# Reading an antibody interface on a bacterial nucleotidyltransferase

## The surface being covered

The target is a putative nucleotidyltransferase from bacteria, possibly one domain of a longer protein. The binder, an antibody Fv, covers a patch of helices edged by loops. The patch mixes acidic and basic side chains with exposed aromatic rings, so both charge and shape matter.

Target sequence: MLKSREQILGLIEQNRDTLKKFGVRRLGLFGSSARGEATSNSDLDFVVDLAEKSFDAYMDLKAYLEDLFGCRVDLVLADTIKPRLRPIIQRETVYASGL

Starting binder, heavy chain (VH) then light chain (VL): VH: EVQLQESGPSLVKPSQTLSLTCSVTGDSIRSFYLSWIRKFPGNKLEYMGYITYDGDPDYHPSLKSRISITRDTSKNQHYLQLSSVTTEDTATYYCANRGLEYWGEGTLVTVSA VL: DIVLTQSPATLSVTPGDSVSLSCRASQSVSFKLHWYQQKSHESPRLLIKYGDTRVSGIPSRFSGSGSGTDFTLSINSVETEDFGMYFCQQSYPTPTTFGGGTKLEIK

The two are predicted to dock like this:
């Protein structure tokens, strides 16, 4: 199912209490879904500010988001973005509220 | 809404391969993880494994030598094969999404001579 | 493997009673414990996910609590449609496991 940017952000906001349990401080949508260019085959691209950056914490959150949205999620830790890519990602990122 | 339906033979002989199909309707199957679960007589549930949207399976260690989970995204179908079955494999078999929120109706498979 | 121990095995109640069902894990599963209802000849139905989060469409009389190793499913004012089996399930660490179930039956 193809979801709009607003639907994607709305689902995140509805699930913010669980996301806080995973240690999420901020979660932003970027990529084709944020630009309104997604197709039914598009992945969801998120940038996350995560309190614990262990591999297990990352993989648990990625799996949770994939179950929530029913599609592949590319999850990017905010502080691992290469400096030259940072303006590009920041320009198109839309953050969910209430986290 | 996602709907799941298991299909396949209800009777399998020992030493044969149990083969089941899970048909998915509703949301896009390209993005859908699928799990197989079975319920033994006596109400014991066992998680068997899942397959990712990339086609990478992950199996319960006790079944790893006998189980195969595959998919066909063009048909919105997932497949379970369990080889070398014994009467101890008699169970109701369910498919479900990875989060185990959406379940099929289940299909009873009896392994008997 | 994580063993989930559910108690009691059977709980006999009258409609209108309030009940609590226990699930104890052999080691911590943090908040990653989920509750299912299964009635005769039906598939399992997810009620509560991640310890305390009621799934959309599940009546408010169902609630979950607990973390770590001790979890509780509460049903406030049991209705006749609530009778059946209840299972807990942990989703991390692997492999995923289920509890043995509690049968909720009419007294």
């Amino acid at each position: 199912m193809l979801k709009s940017r607003e639907q994607i952000l709305g689902l995140i906001e509805q699930n913010r209490d669980t996301l806080k349990k995973f240690g999420v401080r901020r979660l932003g949508l970027f990529g084709s879904s944020a630009r309104g260019e997604a197709t039914s085959n598009s992945d969801l691209d998120f940038v996350v500010d995560l309190a614990e950056k262990s591999f297990d914490a990352y993989m648990d959150l990625k799996a949770y988001l994939e179950d929530l949205f029913g599609c592949r999620v590319d999850l990017v830790l905010a502080d691992t973005i290469k400096p030259r890519l940072r303006p590009i990602i920041q320009r198109e990122t839309v953050y969910a509220s209430g986290l | 809404e996602v709907q799941l339906q298991e299909s396949g033979p209800s009777l399998v002989k020992p030493s044969q391969t149990l083969s089941l199909t899970c048909s998915v309707t509703g949301d896009s199957i390209r993005s859908f993880y699928l799990s197989w679960i079975r319920k033994f007589p006596g109400n014991k549930l066992e998680y068997m494994g899942y397959i990712t949207y990339d086609g990478d399976p992950d199996y319960h260690p006790s079944l790893k030598s006998r189980i195969s989970i595959t998919r066909d995204t063009s048909k919105n179908q997932h497949y379970l094969q369990l080889s070398s079955v014994t009467t101890e494999d008699t169970a109701t078999y369910y498919c479900a999404n990875r989060g185990l929120e959406y379940w099929g109706e289940g299909t009873l498979v009896t392994v008997s001579a | 493997d994580i063993v989930l121990t559910q108690s009691p095995a059977t709980l006999s109640v009258t409609p209108g009673d309030s009940v609590s069902l226990s699930c104890r894990a052999s080691q911590s599963v943090s908040f990653k414990l989920h509750w299912y209802q299964q009635k005769s000849h039906e598939s399992p139905r997810l009620l509560i996910k991640y310890g305390d989060t009621r799934v959309s469409g599940i009546p408010s009389r169902f609630s979950g609590s607990g973390s770590g190793t001790d979890f509780t499913l509460s049903i406030n004012s049991v209705e006749t449609e609530d009778f059946g089996m209840y299972f807990c399930q942990q989703s991390y660490p692997t492999p995923t496991t289920f509890g043995g179930g509690t049968k909720l039956e009419i007294k």

Residue numbers simply count along each chain as shown, not by an antibody numbering scheme.

The heavy chain faces target Ala63, Glu66 and Asp67 on a helix and Arg72 on a loop. Its Tyr33 hydrogen-bonds to Glu66, Tyr53 packs against Arg72, Asp54 forms a salt bridge with Arg72, and Arg98 lies against Ala63 and Asp67. The light chain covers target Thr18, Lys21, Phe22, Asp60 and Tyr64. Its Phe31 and Tyr50 supply aromatic surface, Lys32 pairs with Asp60, Asp52 pairs with Lys21, and Tyr92 rests on Asp60.

Structures and binding outcomes alike are computed predictions; nothing here has been measured.

Each mutant below is compared with the template, the best design so far.

## Heavy-chain aspartate 27 to methionine and serine 31 to phenylalanine; light-chain phenylalanine 31 to methionine and tyrosine 92 to histidine

Does the mutant with heavy-chain Met27 and Phe31 and light-chain Met31 and His92 leave binding intact?

Result: No, it is predicted to impair binding severely, and the template stays. In the template, light-chain Phe31 covers target Lys21 and Phe22, and Tyr92 covers Asp60; the two heavy-chain residues make only slight contact. The mutant has no dependable predicted placement, so its new contacts cannot be read. Losing aromatic surface on the light chain may contribute, but the four edits cannot be separated.

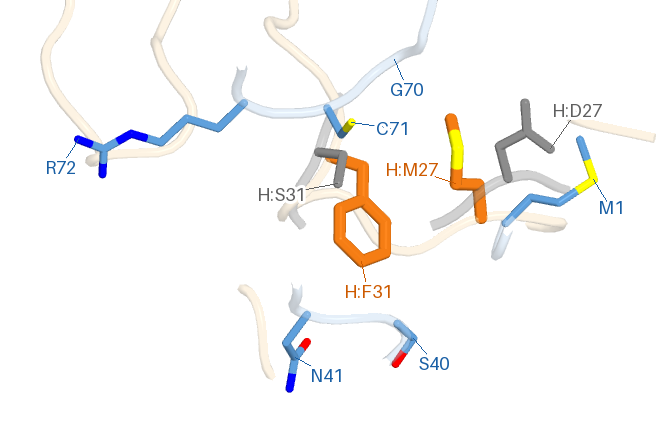
Heavy-chain serine 31 to phenylalanine and aspartate 27 to methionine, laid onto the earlier pose, with old side chains gray, new ones orange and target residues, including Met1, Gly70 and Arg72, blue. Throughout, dashed lines are the polar contacts of just the one model drawn; only those that persist from model to model count as bonds in the text.

## Heavy-chain aspartate 54 to glutamine; light-chain lysine 32 to histidine

Does the mutant with heavy-chain Gln54 and light-chain His32 hurt the binder's binding?

Result: Yes, the predicted loss is large, and the template is kept. Asp54, in the second heavy-chain loop, pairs with target Arg72, while Lys32, in the first light-chain loop, pairs with target Asp60. Glutamine is neutral and histidine mostly so, which probably weakens both salt bridges. The predicted complex is too uncertain to show what replaces them.

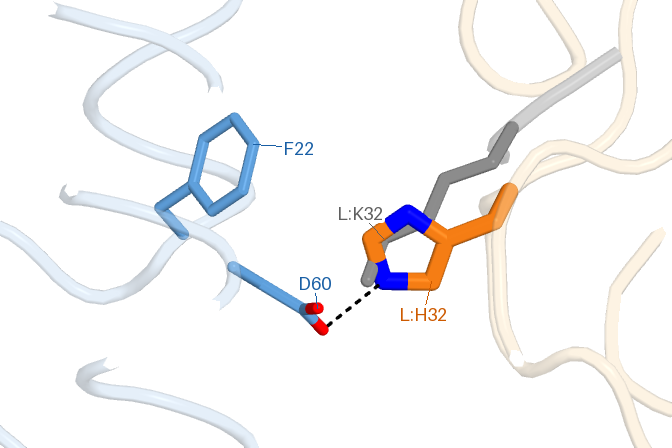
Light-chain lysine 32 to histidine, with target Phe22 and Asp60.

## Heavy-chain arginine 30 to valine and aspartate 54 to phenylalanine; light-chain tyrosine 50 to glutamine and tyrosine 92 to asparagine

If you tried heavy-chain Val30 and Phe54 with light-chain Gln50 and Asn92, what outcome for binding would you anticipate?

Result: A steep predicted decline; the template is unchanged. Tyr50, in the second light-chain loop, packs against target Thr18, Phe22 and Tyr64, and its backbone hydrogen-bonds to Lys21. Glutamine lacks the ring, and phenylalanine at heavy-chain 54 lacks the charge that meets Arg72. Either loss could matter. Arg30 has no steady contact to lose, and the mutant's own contacts remain unresolved.

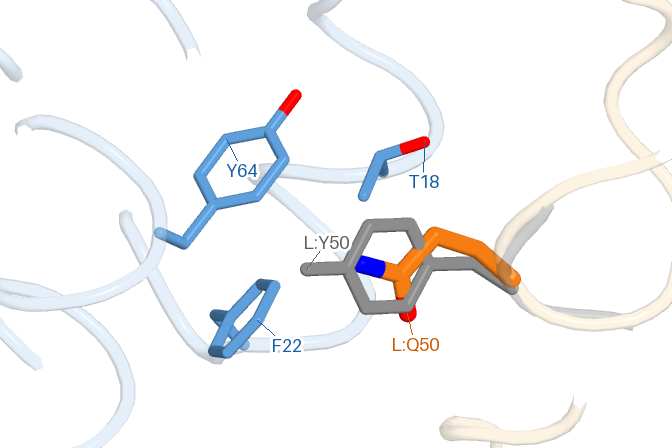
Light-chain tyrosine 50 to glutamine, laid onto the earlier pose, with target Thr18, Phe22 and Tyr64.

## Heavy-chain serine 31 to asparagine and tyrosine 53 to serine; light-chain phenylalanine 31 to glycine and tyrosine 50 to phenylalanine

Is binding to the target enhanced by the variant with heavy-chain Asn31 and Ser53 and light-chain Gly31 and Phe50?

Result: No, it is predicted to be greatly diminished, so the template stands. Glycine has no side chain to cover target Lys21 and Phe22, and serine offers far less surface than Tyr53 against Arg72. That lost packing is a plausible cause. Phe50 keeps its ring, and Ser31 only grazes Gly70 beforehand, but the model gives no trustworthy view of either new residue.

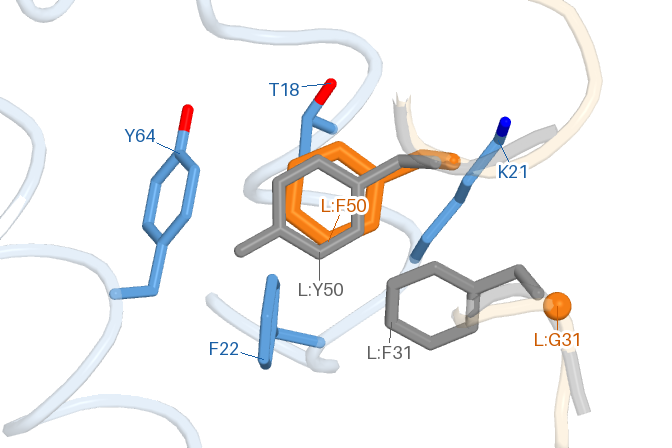
Light-chain tyrosine 50 to phenylalanine and phenylalanine 31 to glycine, laid onto the earlier pose, with target Thr18, Lys21, Phe22 and Tyr64.

## Heavy-chain serine 28 to glycine and phenylalanine 32 to glycine

Does the mutant with heavy-chain Gly28 and Gly32 undermine what the template already does well against the target?

Result: No, it keeps pace: predicted binding is about the same, and the template is not replaced. Both residues sit in the first heavy-chain loop. Position 28 touches Met1 lightly before and after; Phe32 gives up only a light touch on Gly70. Elsewhere, heavy-chain Tyr53 gains a hydrogen bond to the Cys71 backbone, and light-chain Tyr92 gains one to Asp56. With so little contact removed, a small effect is unsurprising.

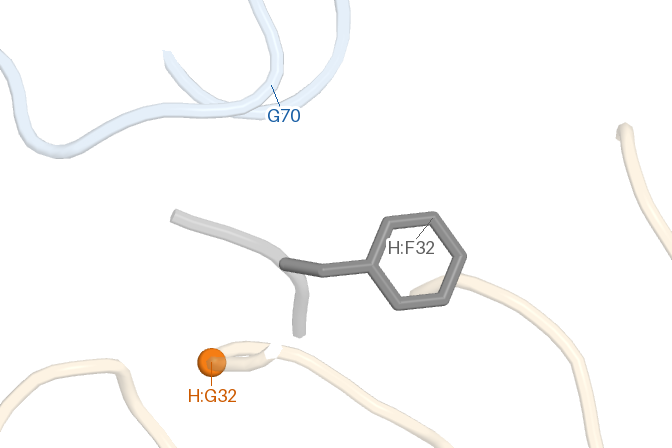
Heavy-chain phenylalanine 32 to glycine, with target Gly70.

## Heavy-chain serine 31 to threonine and tyrosine 33 to serine; light-chain tyrosine 50 to phenylalanine and aspartate 52 to histidine

Does the mutant with heavy-chain Thr31 and Ser33 and light-chain Phe50 and His52 leave binding intact?

Result: No, it is predicted to impair binding badly; the template remains. Asp52 forms a salt bridge with target Lys21, and histidine cannot supply that negative charge, a likely part of the loss. Serine is also much smaller than Tyr33, which packs on and hydrogen-bonds to Glu66. No reliable pose shows how the new side chains sit.

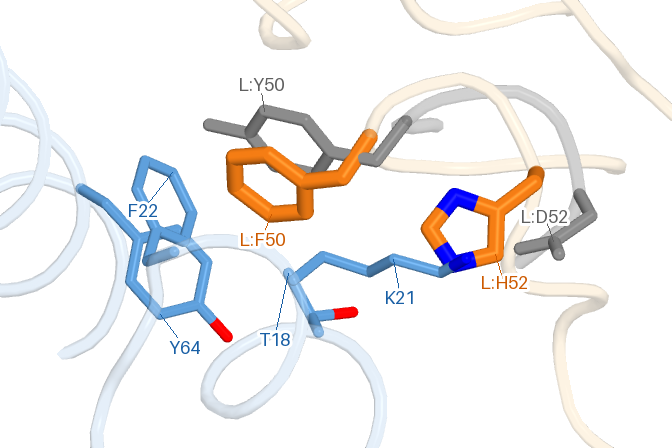
Light-chain tyrosine 50 to phenylalanine and aspartate 52 to histidine, with target Thr18, Lys21, Phe22 and Tyr64.

## Heavy-chain tyrosine 53 to leucine; light-chain tyrosine 50 to glutamate

Does the mutant with heavy-chain Leu53 and light-chain Glu50 hurt the binder's binding?

Result: Yes, predicted binding falls sharply, and the template is retained. Light-chain Tyr50 lies against target Phe22 and Tyr64. A charged glutamate is probably a poor substitute for a ring there. Leu53 also replaces the aromatic side chain that packs on Arg72, so the blame may be shared; the mutant's contacts are not confidently modelled.

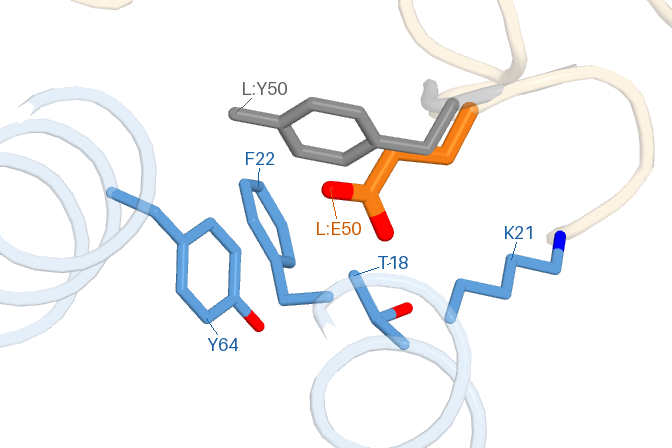
Light-chain tyrosine 50 to glutamate, laid onto the earlier pose, with target Thr18, Lys21, Phe22 and Tyr64.

## Heavy-chain arginine 30 to lysine and serine 31 to aspartate

If you tried heavy-chain Lys30 and Asp31, what outcome for binding would you anticipate?

Result: A large predicted decline, leaving the template in place. The contacts do not explain it: Arg30 has no steady partner on the target, and Ser31 merely brushes Gly70. Lysine even preserves the positive charge. The new placement is unreliable, so the cause stays open.

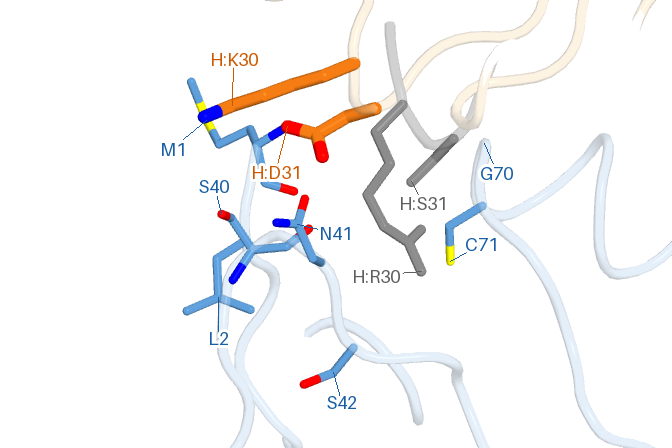
Heavy-chain serine 31 to aspartate and arginine 30 to lysine, with nearby target residues including Asn41, Gly70 and Cys71.

## Heavy-chain phenylalanine 32 to tyrosine, tyrosine 33 to asparagine and arginine 98 to leucine; light-chain phenylalanine 31 to histidine

Is binding to the target enhanced by the variant with heavy-chain Tyr32, Asn33 and Leu98 and light-chain His31?

Result: No, it is predicted to be much diminished; the template holds. Arg98, in the third heavy-chain loop, packs against target Ala63 and Asp67. Leucine carries no positive charge to suit this acidic surface, one plausible reason for the drop. Tyr33 and light-chain Phe31 also lose their original side chains, and no firm pose separates the effects.

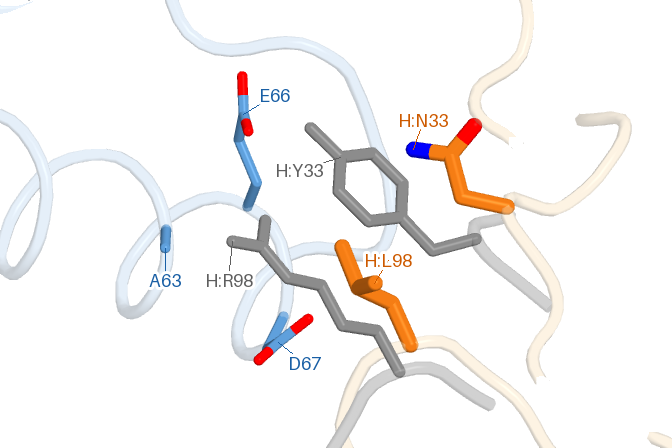
Heavy-chain arginine 98 to leucine and tyrosine 33 to asparagine, laid onto the earlier pose, with target Ala63, Glu66 and Asp67.

## Heavy-chain serine 31 to aspartate; light-chain lysine 49 to threonine

Does the mutant with heavy-chain Asp31 and light-chain Thr49 undermine what the template already does well against the target?

Result: Yes, it is predicted to undermine it heavily, and the template carries on. Again the contacts offer no clear reason. Ser31 touches Gly70 lightly, and Lys49, a framework residue, touches Asn15 lightly. The mutant's arrangement on the target cannot be trusted enough to reveal a clash or a lost partner.

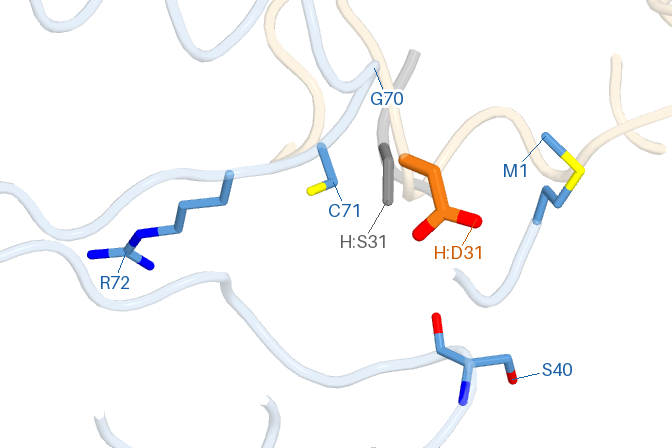
Heavy-chain serine 31 to aspartate, laid onto the earlier pose, with target Met1, Ser40, Gly70, Cys71 and Arg72.

## Heavy-chain serine 31 to asparagine, leucine 34 to tryptophan and tyrosine 53 to methionine; light-chain proline 93 to serine

Does the mutant with heavy-chain Asn31, Trp34 and Met53 and light-chain Ser93 leave binding intact?

Result: Yes, and it is predicted to improve it; this mutant becomes the template. Asn31 now packs on target Gly70 and Cys71, with a backbone-to-backbone hydrogen bond to Cys71. Met53 reaches Glu66 and Cys71 as well as Arg72. The pose shifts: Arg98 gains a salt bridge with Asp67, while Tyr33 loses its packing on Glu66. The broader loop contact probably helps, though no single edit can be credited. Positions 34 and 93 have no steady target contact before or after.

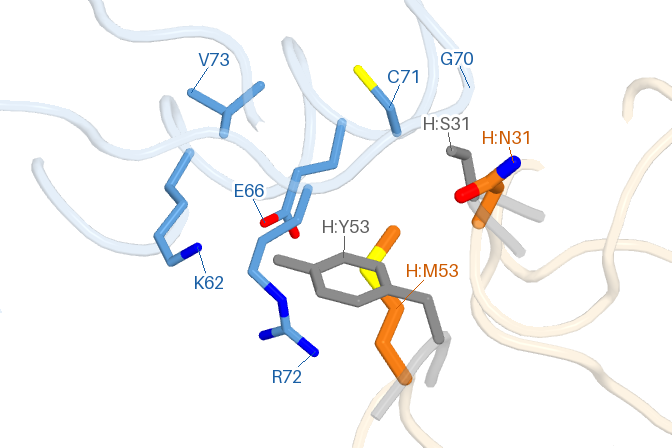
Heavy-chain tyrosine 53 to methionine and serine 31 to asparagine, with target residues including Glu66, Gly70, Cys71 and Arg72.

## Heavy-chain phenylalanine 32 to tryptophan and arginine 98 to lysine; light-chain phenylalanine 31 to leucine and tyrosine 50 to glutamine

Does the mutant with heavy-chain Trp32 and Lys98 and light-chain Leu31 and Gln50 hurt the binder's binding?

Result: Yes, the predicted harm is large, and the new template stays. Light-chain Phe31 and Tyr50 both pack on target Phe22; leucine and glutamine remove both rings, a likely weakness. Lys98 keeps the positive charge that pairs with Asp67, yet the combination still fails to give a dependable complex.

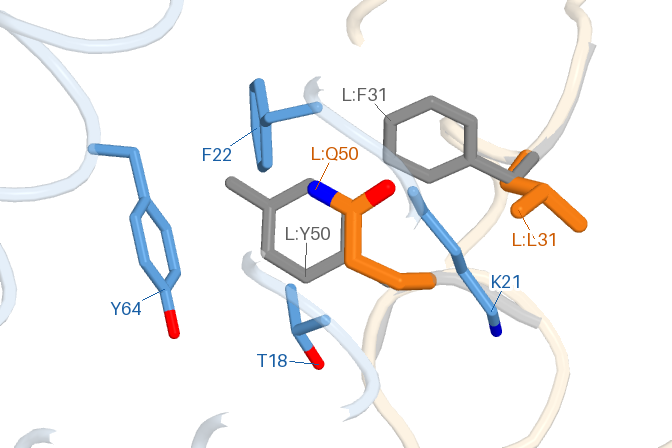
Light-chain tyrosine 50 to glutamine and phenylalanine 31 to leucine, laid onto the earlier pose, with target Thr18, Lys21, Phe22 and Tyr64.

## Heavy-chain tyrosine 33 to alanine; light-chain tyrosine 92 to serine

If you tried heavy-chain Ala33 and light-chain Ser92, what outcome for binding would you anticipate?

Result: A predicted improvement, and both edits are carried forward in the template. After the earlier shift in pose, Tyr33 only skims Glu66 and Tyr92 has no steady contact, so little is given up. Arg98 now packs on Ala63 and adds a salt bridge with Glu66 to the one with Asp67. The smaller alanine may leave room for this, but the pair was not split.

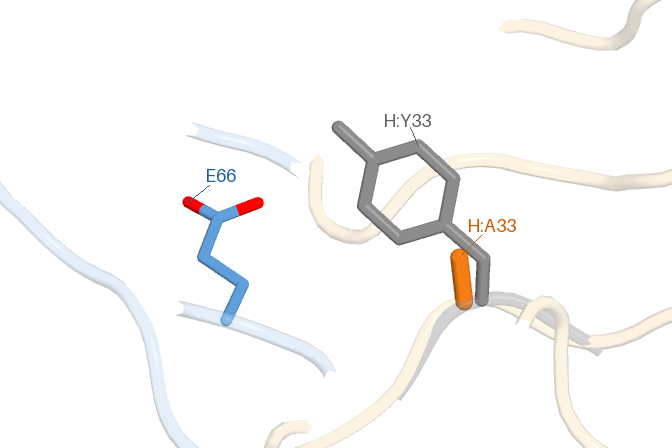
Heavy-chain tyrosine 33 to alanine, with target Glu66.

## Heavy-chain arginine 98 to serine; light-chain tyrosine 50 to leucine

Is binding to the target enhanced by the variant with heavy-chain Ser98 and light-chain Leu50?

Result: No, it is predicted to be far weaker, so the template is unchanged. Arg98 has salt bridges with Glu66 and Asp67 and a side-chain hydrogen bond to the Ala63 backbone. Serine is short and uncharged, so it probably cannot replace them. Leu50 is greasy but has no ring for Phe22 and Tyr64. The prediction leaves the new contacts undefined.

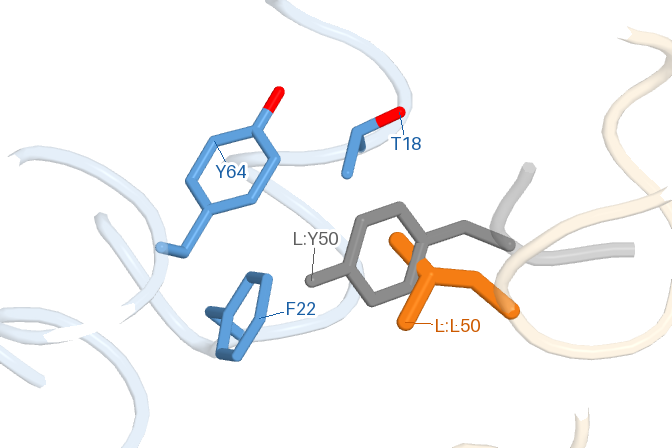
Light-chain tyrosine 50 to leucine, with target Thr18, Phe22 and Tyr64.

## Heavy-chain glycine 99 to arginine; light-chain tyrosine 50 to phenylalanine

Does the mutant with heavy-chain Arg99 and light-chain Phe50 undermine what the template already does well against the target?

Result: Yes, by a wide predicted margin, and the template is kept. Here the new contacts are visible. Arg99 packs on Tyr64 and Asp67 and forms a salt bridge with Asp67; Phe50 keeps all of Tyr50's listed contacts. But Arg30 loses a hydrogen bond to Asn41, and Asn31 loses its contacts with Cys71. The bulky arginine may disturb the heavy chain's fit, a cost its new salt bridge does not repay.

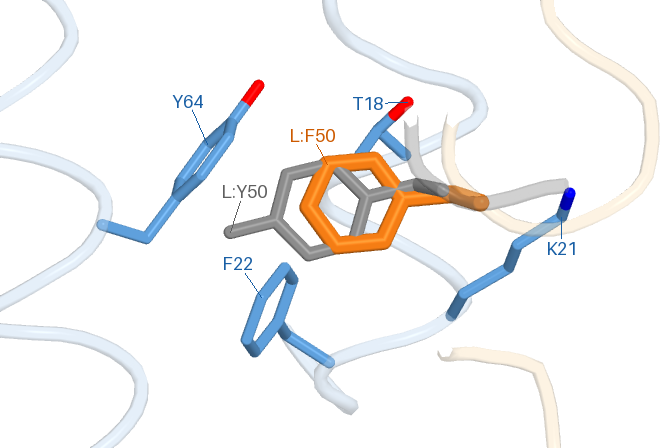
Light-chain tyrosine 50 to phenylalanine, with target Thr18, Lys21, Phe22 and Tyr64.

## Heavy-chain glycine 26 to leucine, aspartate 54 to serine and arginine 98 to asparagine; light-chain tyrosine 50 to glycine

Does the mutant with heavy-chain Leu26, Ser54 and Asn98 and light-chain Gly50 leave binding intact?

Result: No, it is predicted to impair binding drastically; the template remains. Neutral serine and asparagine cannot maintain the salt bridges of Asp54 with Arg72 and of Arg98 with Glu66 and Asp67, and this loss of charge is a likely cause. Glycine also strips away the Tyr50 side chain. Gly26 has no steady contact, and the mutant settles into no credible pose.

## Light-chain lysine 49 to valine and tyrosine 50 to valine

Does the mutant with light-chain Val49 and Val50 hurt the binder's binding?

Result: Yes, predicted binding drops severely, and the template stands. Lys49 only grazes Asn15 and Leu68, whereas Tyr50 packs on Thr18, Phe22 and Tyr64. Valine is smaller and has no ring, so lost aromatic cover is the likelier problem. The neighboring edit still prevents a firm verdict, as does the unreliable new pose.

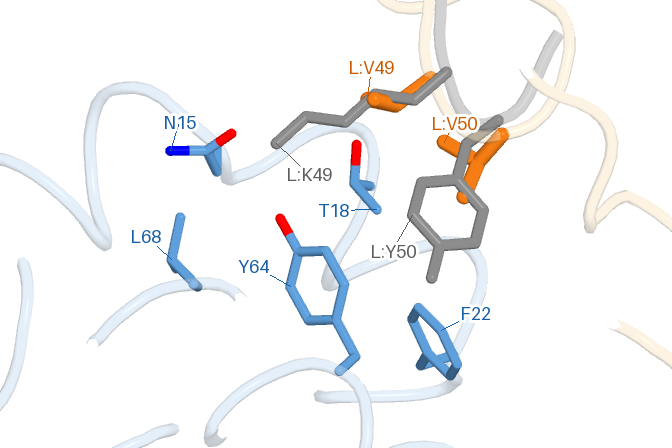
Light-chain tyrosine 50 to valine and lysine 49 to valine, with target Asn15, Thr18, Phe22, Tyr64 and Leu68.

## Heavy-chain glycine 26 to serine and aspartate 54 to asparagine; light-chain phenylalanine 31 to tyrosine and aspartate 52 to alanine

If you tried heavy-chain Ser26 and Asn54 with light-chain Tyr31 and Ala52, what outcome for binding would you anticipate?

Result: A large predicted decline; the template is not replaced. Asp54 pairs with target Arg72, and light-chain Asp52 pairs with target Lys21. Asparagine and alanine remove both negative charges, which probably matters. Tyr31 keeps an aromatic ring, but its effect is hidden among the other edits, and its new contacts are not resolved.

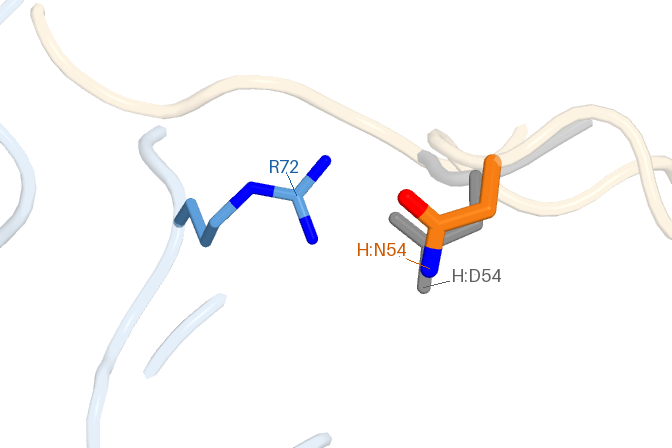
Heavy-chain aspartate 54 to asparagine, laid onto the earlier pose, with target Arg72.

## The best design

The overall best is the template that gained heavy-chain Asn31, Trp34, Met53 and Ala33 with light-chain Ser93 and Ser92. It is predicted to bind far better than the starting design, with a confidently modelled interface.

Final binder, heavy chain then light chain: VH: EVQLQESGPSLVKPSQTLSLTCSVTGDSIRNFAWSWIRKFPGNKLEYMGYITMDGDPDYHPSLKSRISITRDTSKNQHYLQLSSVTTEDTATYYCANRGLEYWGEGTLVTVSA VL: DIVLTQSPATLSVTPGDSVSLSCRASQSVSFKLHWYQQKSHESPRLLIKYGDTRVSGIPSRFSGSGSGTDFTLSINSVETEDFGMYFCQQSSSTPTTFGGGTKLEIK

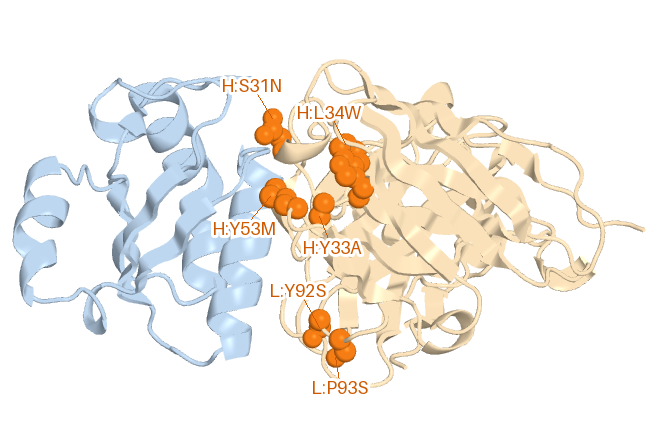
The whole final complex, with the target pale blue, the binder pale orange and the side chains that differ from the start shown as orange spheres.

## What this target wants from a binder

The predictions favor matching charge on both sides of the patch. On the heavy chain, an acid at 54 meets target Arg72, and arginine at 98 meets Glu66 and Asp67. On the light chain, Lys32 meets Asp60 and Asp52 meets Lys21. Every replacement at these four positions accompanies a large predicted loss, though always alongside other edits. Even lysine at 98 does not rescue its combination, so positive charge alone may not be enough there.

They also favor aromatic side chains at light-chain 31 and 50, over target Phe22. Keep Phe31 and Tyr50 themselves: tyrosine at 31 and phenylalanine at 50 appear only in failing combinations, although Phe50 can retain the modelled contacts.

At the target's loop, Asn31 and Met53 on the heavy chain accompany a gain, but asparagine at 31 also appears in a failing combination, so its value depends on its partners. Aspartate at 31 is best avoided: both mutants carrying it fare far worse, for reasons the contacts do not show. Small residues at heavy-chain 33 and light-chain 92 are tolerated once the pose has shifted; serine at 33, tried before that shift, comes with a large loss. Finally, be wary of adding bulk at heavy-chain 99, where an extra salt bridge accompanies lost contacts elsewhere.